The target is PTS sugar transporter subunit IIA from Actinomycetes.

Target sequence: MSESLSRELIRKELVQIDVEVEDQREYFDRTTDQLVKLGYARPSLKEAIVEREIKYPTALPTKPVPIAIPHSDIEHIIHPFIAVSRFASPIGWHEMGNPSSILQIKYAFMLGFNEKQGHVKLLQVLLKNFGRDGFIEGLRNAKTADELYEACIALDGLK

Starting minibinder sequence: MDAEFERKARKLLDKIRNSSGQERLNAVIALMVAKVNFGGKFDFDSFVRSQKVDLTDEEIELLLN

A model of the two together, with the target as the first chain:
Amino acid sequence: MSESLSRELIRKELVQIDVEVEDQREYFDRTTDQLVKLGYARPSLKEAIVEREIKYPTALPTKPVPIAIPHSDIEHIIHPFIAVSRFASPIGWHEMGNPSSILQIKYAFMLGFNEKQGHVKLLQVLLKNFGRDGFIEGLRNAKTADELYEACIALDGLK
Amino acid sequence: MDAEFERKARKLLDKIRNSSGQERLNAVIALMVAKVNFGGKFDFDSFVRSQKVDLTDEEIELLLN
Repeated sequence: MSESLSRELIRKELVQIDVEVEDQREYFDRTTDQLVKLGYARPSLKEAIVEREIKYPTALPTKPVPIAIPHSDIEHIIHPFIAVSRFASPIGWHEMGNPSSILQIKYAFMLGFNEKQGHVKLLQVLLKNFGRDGFIEGLRNAKTADELYEACIALDGLK
Repeated sequence: MDAEFERKARKLLDKIRNSSGQERLNAVIALMVAKVNFGGKFDFDSFVRSQKVDLTDEEIELLLN
């Protein structure tokens, strides 16, 4: 039986606003360290998600802003999560299915699901909401992690 | 008619036809994003069916629902 994505997957403690990193690897290192410390993921996630991203990049040229949906196999996940990060400055990320292309990513949604292809379900929700008036402005105008979290749980299509 | 979108969609459907595993899934996802980005009046369902790609039930749900 297929389940819709729960808004509870967006964990308030995993929302990061105006993240300052030099590159994608620093983002992965910091975020996976936090996930392990908080009990969401096994220590094996750090290397697994980096290796997967190199092999299968996750940036997508969504409009009006490109996003990334980094994820790994379910064996590295203890508790399901969506970890949302807004970068202070966009960082380069290779495009899914077109790795010679580099997109400048402002938002990353790191996914830890027990279901295969949960990242596709989240992408469908995000795509519907990107077309809604005001949704992207809400993400952009958030001034605190709490405000960014509230914008994210307001996504139409979550339970 | 947007010939550029049709060309991109045809290329991605060809990649789906000739790929398996993660590479195929990535092409399906790319086509889904392209469909959404286009946003115009285009009978995408008829177009996809005309390309005669053996899509799985899951792929049909992603692209056509």

The structures and binding outcomes here are all computed predictions, with no measurements behind them.

The first round puts E61L into helix 4 of the binder, and the model rates the result more likely to bind. Neither side chain holds a steady contact with the target, so contacts do not explain the gain. This design becomes the template, the best so far, on which new mutations are made and judged until a better one replaces it.

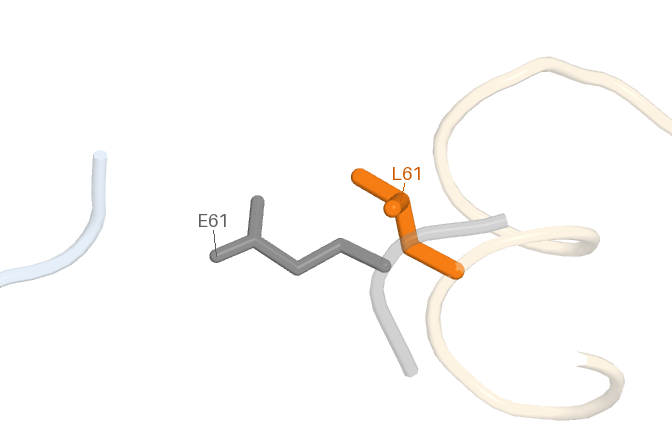
E61L, with no target residue near enough to draw; close-ups show old side chains in gray, new ones in orange and target residues in blue. Each close-up shows one of several predicted models, with close polar atoms joined by dashes; the text counts only contacts that most of the models share.

M32Y with L62E makes binding less likely, by the model. On binder helix 2, M32 lies against the target's L123 and Q124, whereas tyrosine meets Q124 and L127. On helix 4, L62 rests on target V120, but glutamate only grazes Q124. A charge probably suits this nonpolar spot poorly, though either mutation could be responsible.

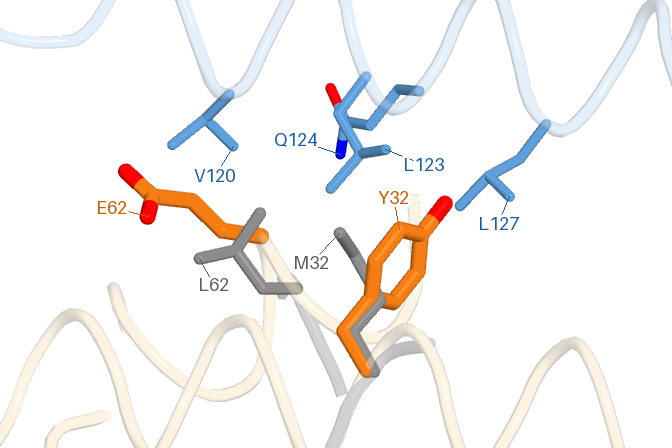
M32Y and L62E beside target V120, L123, Q124 and L127.

With L12Y and V33E, the design is predicted to be far less likely to bind, and it cannot be placed reliably on the target. In the template, L12 on helix 1 only brushes target G97, while V33 on helix 2 nestles against the target's loop residues L60, P61 and T62. Burying a carboxylate there is a plausible cause, but the tyrosine may contribute.

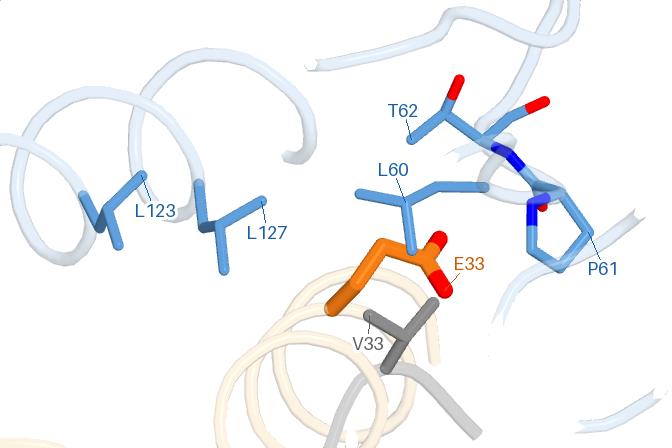
V33E among target L60, P61, T62, L123 and L127.

The next round combines K15E, E23R and V33Y, and the model finds binding far less likely. No dependable pose remains. The mutations replace K15, which hydrogen-bonds to the backbone of target G97, E23, which skims target Y56, and the closely packed V33. Tyrosine may be too large for the valine's niche, although its effect cannot be separated from the two charge reversals.

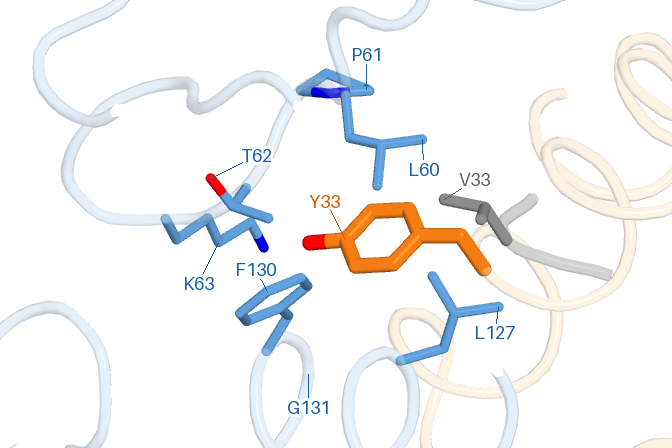
V33Y with target L60, P61, T62, K63 and L127.

K8E and A34L together give a design less likely to bind, by the model. K8 on binder helix 1 forms a salt bridge with target E95, which glutamate loses and may turn into repulsion. Binder position 34, on helix 2, has no lasting target contact as either residue. The lost charge pair is the more obvious suspect, though contacts also shift elsewhere.

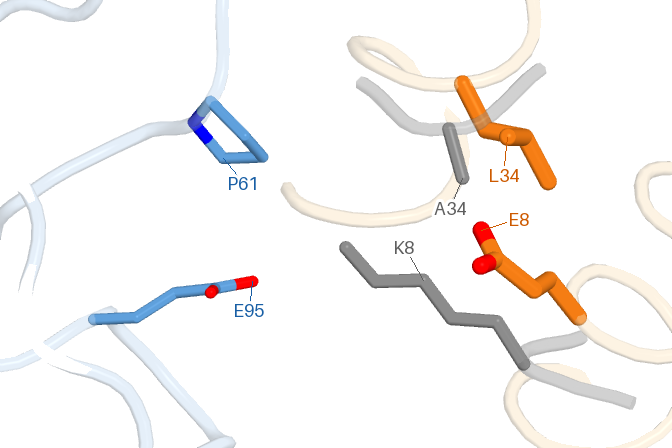
K8E and A34L with target P61 and E95.

Predicted binding is less likely after K15T, V33T and L62S. The binder's T15 loses the hydrogen bond to target G97, and S62 trades packing on target V120 for a glancing touch of Q124. T33, close to valine in shape, keeps the contacts with target L60, P61 and T62. The shorter side chains at 15 and 62 may explain the drop, as may the added polarity at 33.

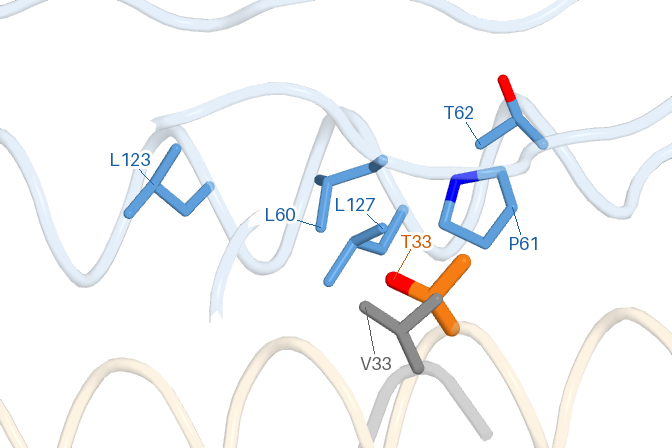
V33T beside target L60, P61, T62, L123 and L127.

N26D paired with N37A leaves the design far less likely to bind, by the model, and its placement is uncertain. Both asparagines sit on binder helix 2, where N26 leans on target M96, and N37 touches target K63 and hydrogen-bonds to the backbone of P61. Alanine's side chain cannot make that bond, and aspartate brings a charge beside methionine, so either could be costly.

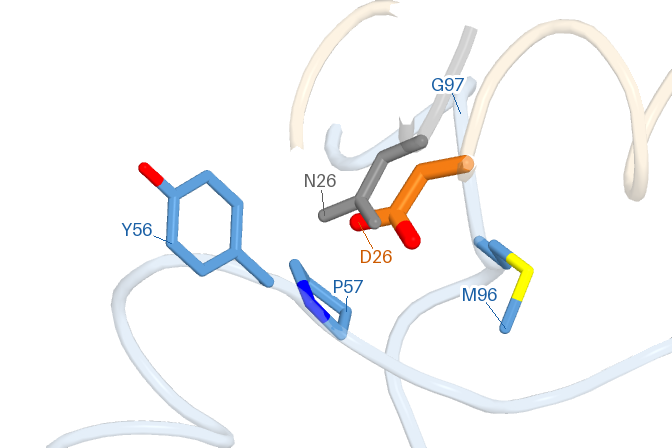
N26D near target Y56, P57, M96 and G97.

For N37R alone, the model judges binding far less likely. It again finds no trustworthy pose. The short asparagine's bond to the backbone of target P61 may help seat the binder, and the much longer arginine apparently cannot stand in for it in this template.

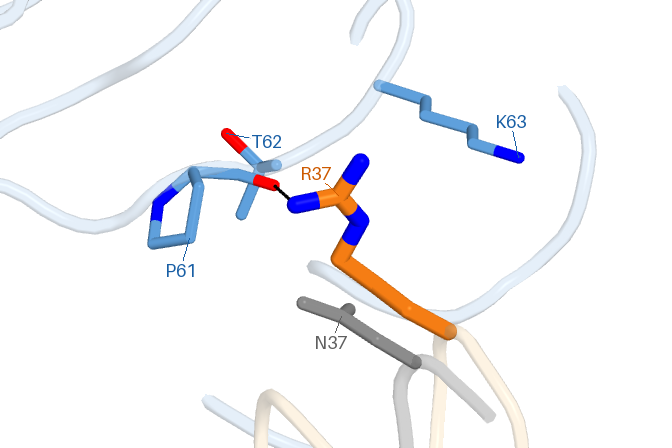
N37R next to target P61, T62 and K63.

A30L, A34L and N37R together make the design more likely to bind, by the model. On binder helix 2, A30 hardly reaches target L60 and M96, whereas L30 presses against P61 and M96. L34 makes no steady contact, and R37 lies along target K63 without the former bond to P61. The pose shifts: binder Q22 gains a hydrogen bond to target H71 and packing on R52, and binder I29 reaches target I69. Meanwhile the binder's K8, K15 and L25 let go of the target's E95, G97 and Q117, respectively.

Since N37R fares so badly alone, one or both leucines appear to favor a seating that accommodates it. All three mutations enter the template.

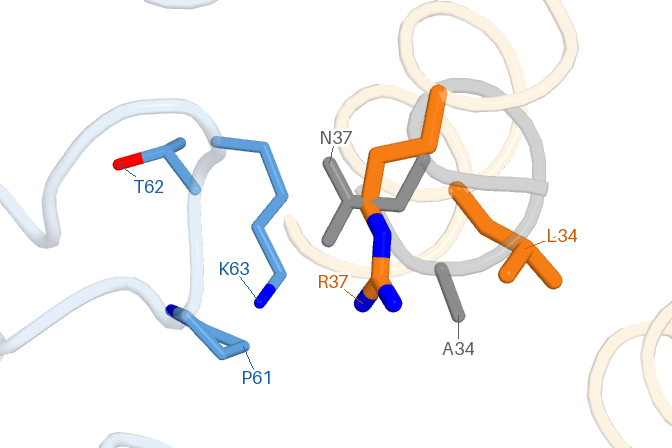
N37R and A34L with target P61, T62 and K63.

D14A, on binder helix 1, lowers the modelled likelihood of binding. Neither residue engages the target, yet the binder's Q22, I29 and M32 lose packing against the target's R52, L127 and K128, respectively, while I29 picks up L60. Any effect of this position seems to be indirect.

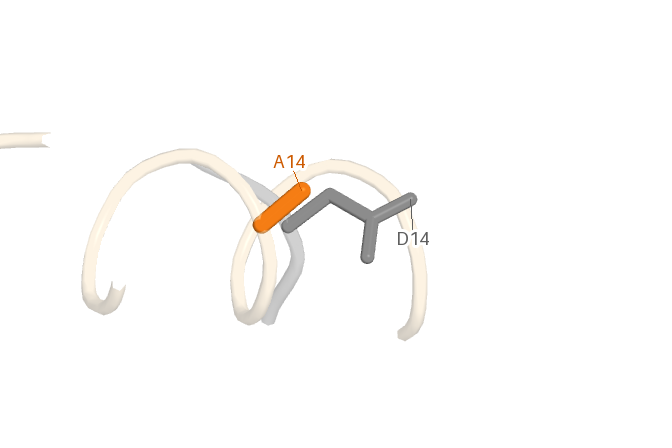
D14A, with no target residue close enough to show.

With Q22E and L62N, the model considers the design far less likely to bind. Q22, early in binder helix 2, hydrogen-bonds to target R52 and H71; glutamate forms a salt bridge with R52 but loses H71. Binder N62 keeps a backbone hydrogen bond to target Q124, but its packing moves from L123 and Q124 to V120. Binder I29 also parts from target I69 and L127, and M32 from target K128. The new charge pair evidently does not make up for the other changes.

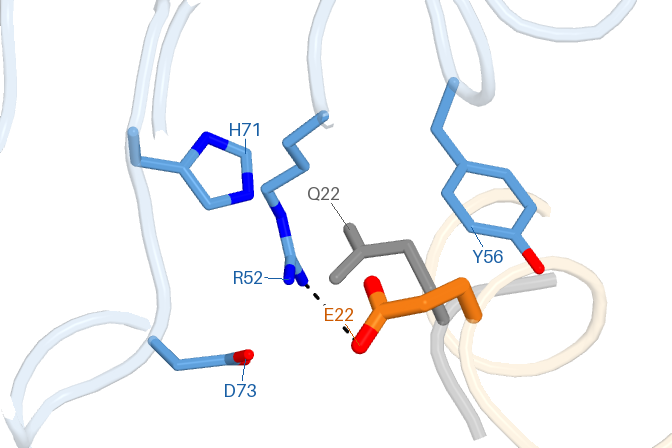
Q22E among target R52, Y56, H71 and D73.

Q22Y and N26I come next, and binding is far less likely by the model. Locally little changes: Y22 retains the hydrogen bonds to target R52 and H71, and I26 still meets target M96. Farther along, binder I29 and M32 again lose target I69, L127 and K128, while gaining L60 and Q124. The new side chains may nudge helix 2 into a poorer fit.

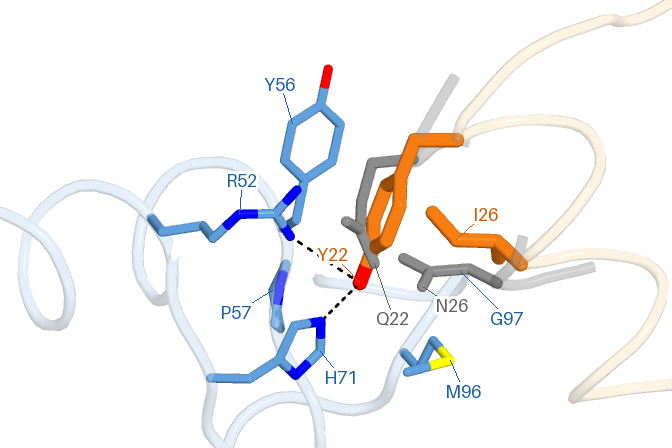
Q22Y and N26I with target R52, Y56, H71 and M96.

V28A with E58D yields a design the model finds more likely to bind. Position 28 on binder helix 2 has no stable target contact before or after, and position 58 on helix 4 rests on target V120 either way. Binder I29 adds a contact with target L60, so trimming one or both side chains may let the binder settle more snugly. Both mutations join the template.

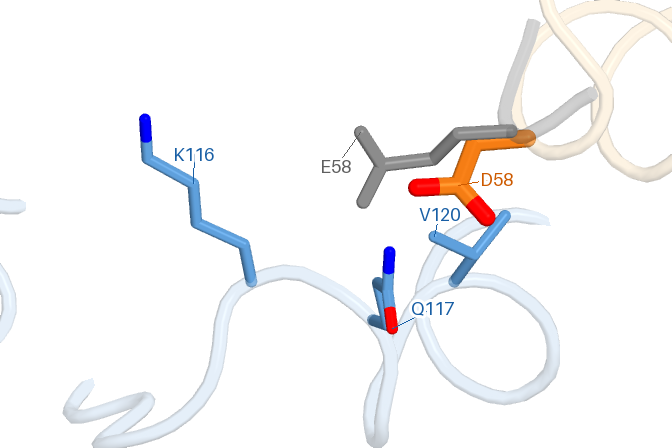
E58D beside target K116, Q117 and V120.

R17A leaves the design about as likely to bind, by the model. This position on binder helix 1 holds no target contact as arginine or alanine, and the template stays as it is.

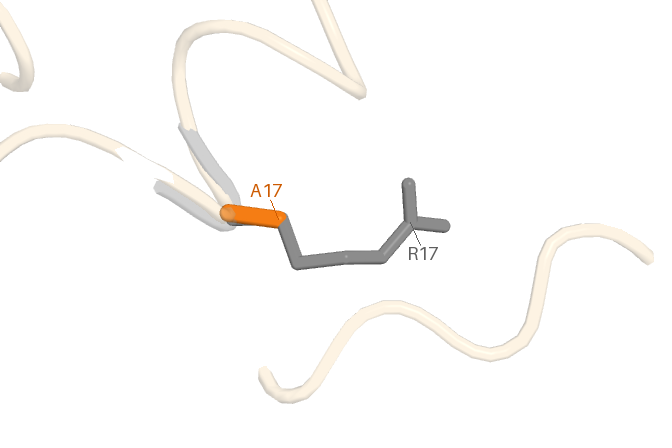
R17A, with no target residue within drawing range.

When R17A is combined with L64F, the predicted likelihood of binding hardly moves. A17 stays off the target, and F64 on binder helix 4 only brushes target Q124, where leucine has no steady contact. Neither mutation is kept.

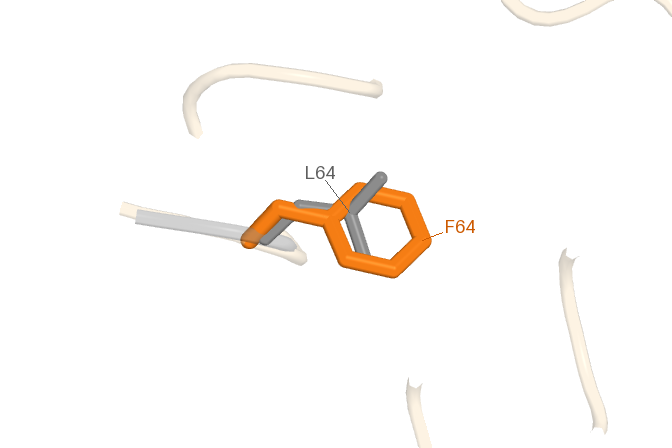
L64F, with no target residue near enough to appear.

R17A with K52G is about as likely to bind as the template, according to the model. Position 52 lies in a binder loop, and neither site engages the target before or after. The pair is not carried forward.

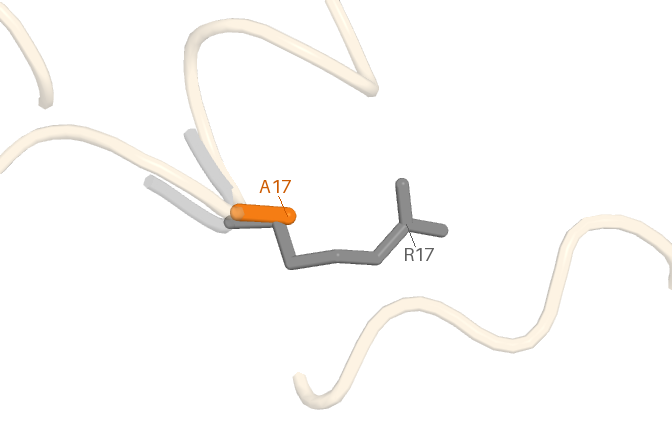
R17A, shown without target residues because none is close enough.

M32S and L62M make the design less likely to bind, in the model's estimate. Binder M32 spans target L127 and K128, while the small serine scarcely reaches L127. Binder M62 sits on target V120 instead of L123 and Q124. Both mutations give up packing along the same target helix, which probably accounts for the decline.

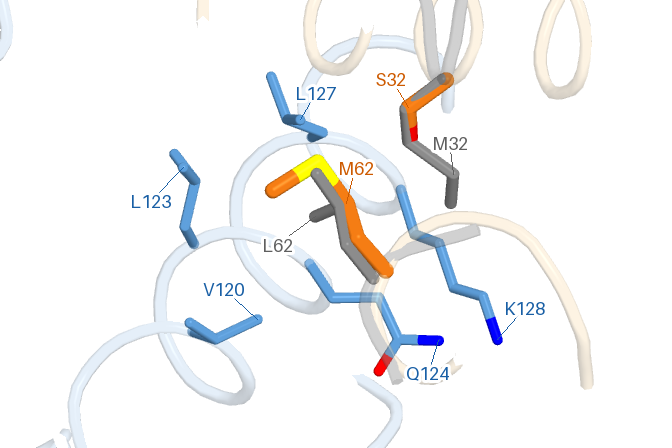
L62M and M32S against target V120, L123, Q124, L127 and K128.

After L63I, on binder helix 4, the modelled chance of binding is essentially unchanged. Neither isomer makes a steady target contact, and although binder I29 loses target L60, this has little apparent cost. The template keeps its leucine.

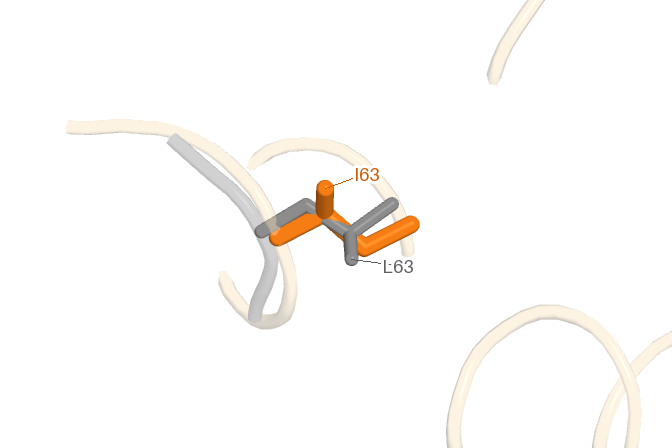
L63I, with no target residue close enough to draw.

D14A with S19T is neither clearly more nor less likely to bind, by the model, and is not adopted. Neither binder position 14 nor loop position 19 holds a target contact. The earlier penalty for D14A does not show here, perhaps because of S19T or the changed template.

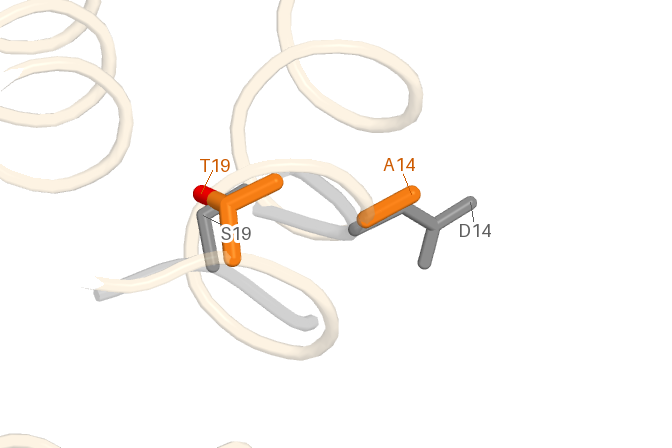
D14A and S19T, with no target residue in drawing range.

The best design overall carries V28A, A30L, A34L, N37R, E58D and E61L. By the model it is far more likely to bind than the starting design, and its interface is predicted with confidence.

Final sequence: MDAEFERKARKLLDKIRNSSGQERLNAAILLMVLKVRFGGKFDFDSFVRSQKVDLTDDEILLLLN

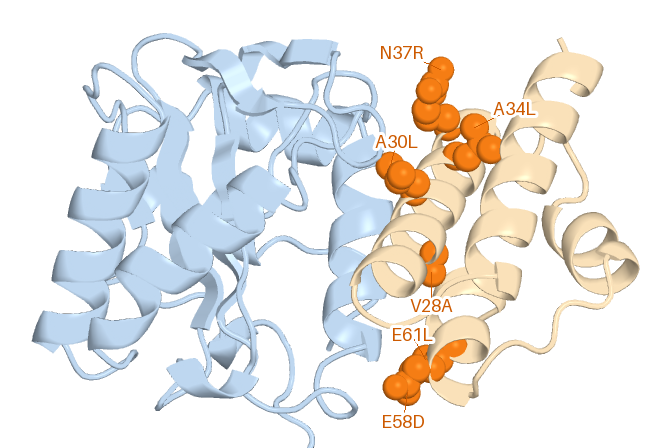
The final complex, with the target in pale blue, the binder in pale orange and side chains that differ from the start as orange spheres.

Against this target, the predictions favor a binder whose helix 2 presents a mostly aliphatic face. I29 is central, touching target L60, I69, M96, L123 and L127. Around it, L30 covers target P61 and M96, a compact V33 fits against target L60 and T62, and a long M32 reaches target L127 and K128. Polar residues flank this face: a neutral Q22 hydrogen-bonds to target R52 and H71, N26 meets target M96, and R37 lies on target K63, though arginine is favored only in the company of L30 and L34. On helix 4, D58 and L61 rest on target V120, and L62 on target L123 and Q124.

The predictions disfavor designs that put a charged, polar or bulky residue at binder position 33, or that replace Q22, N26, M32 or L62, although each of these lessons comes from combined mutations. Changes away from the interface are often neutral, but some move the prediction, so each is best judged in the template that will carry it.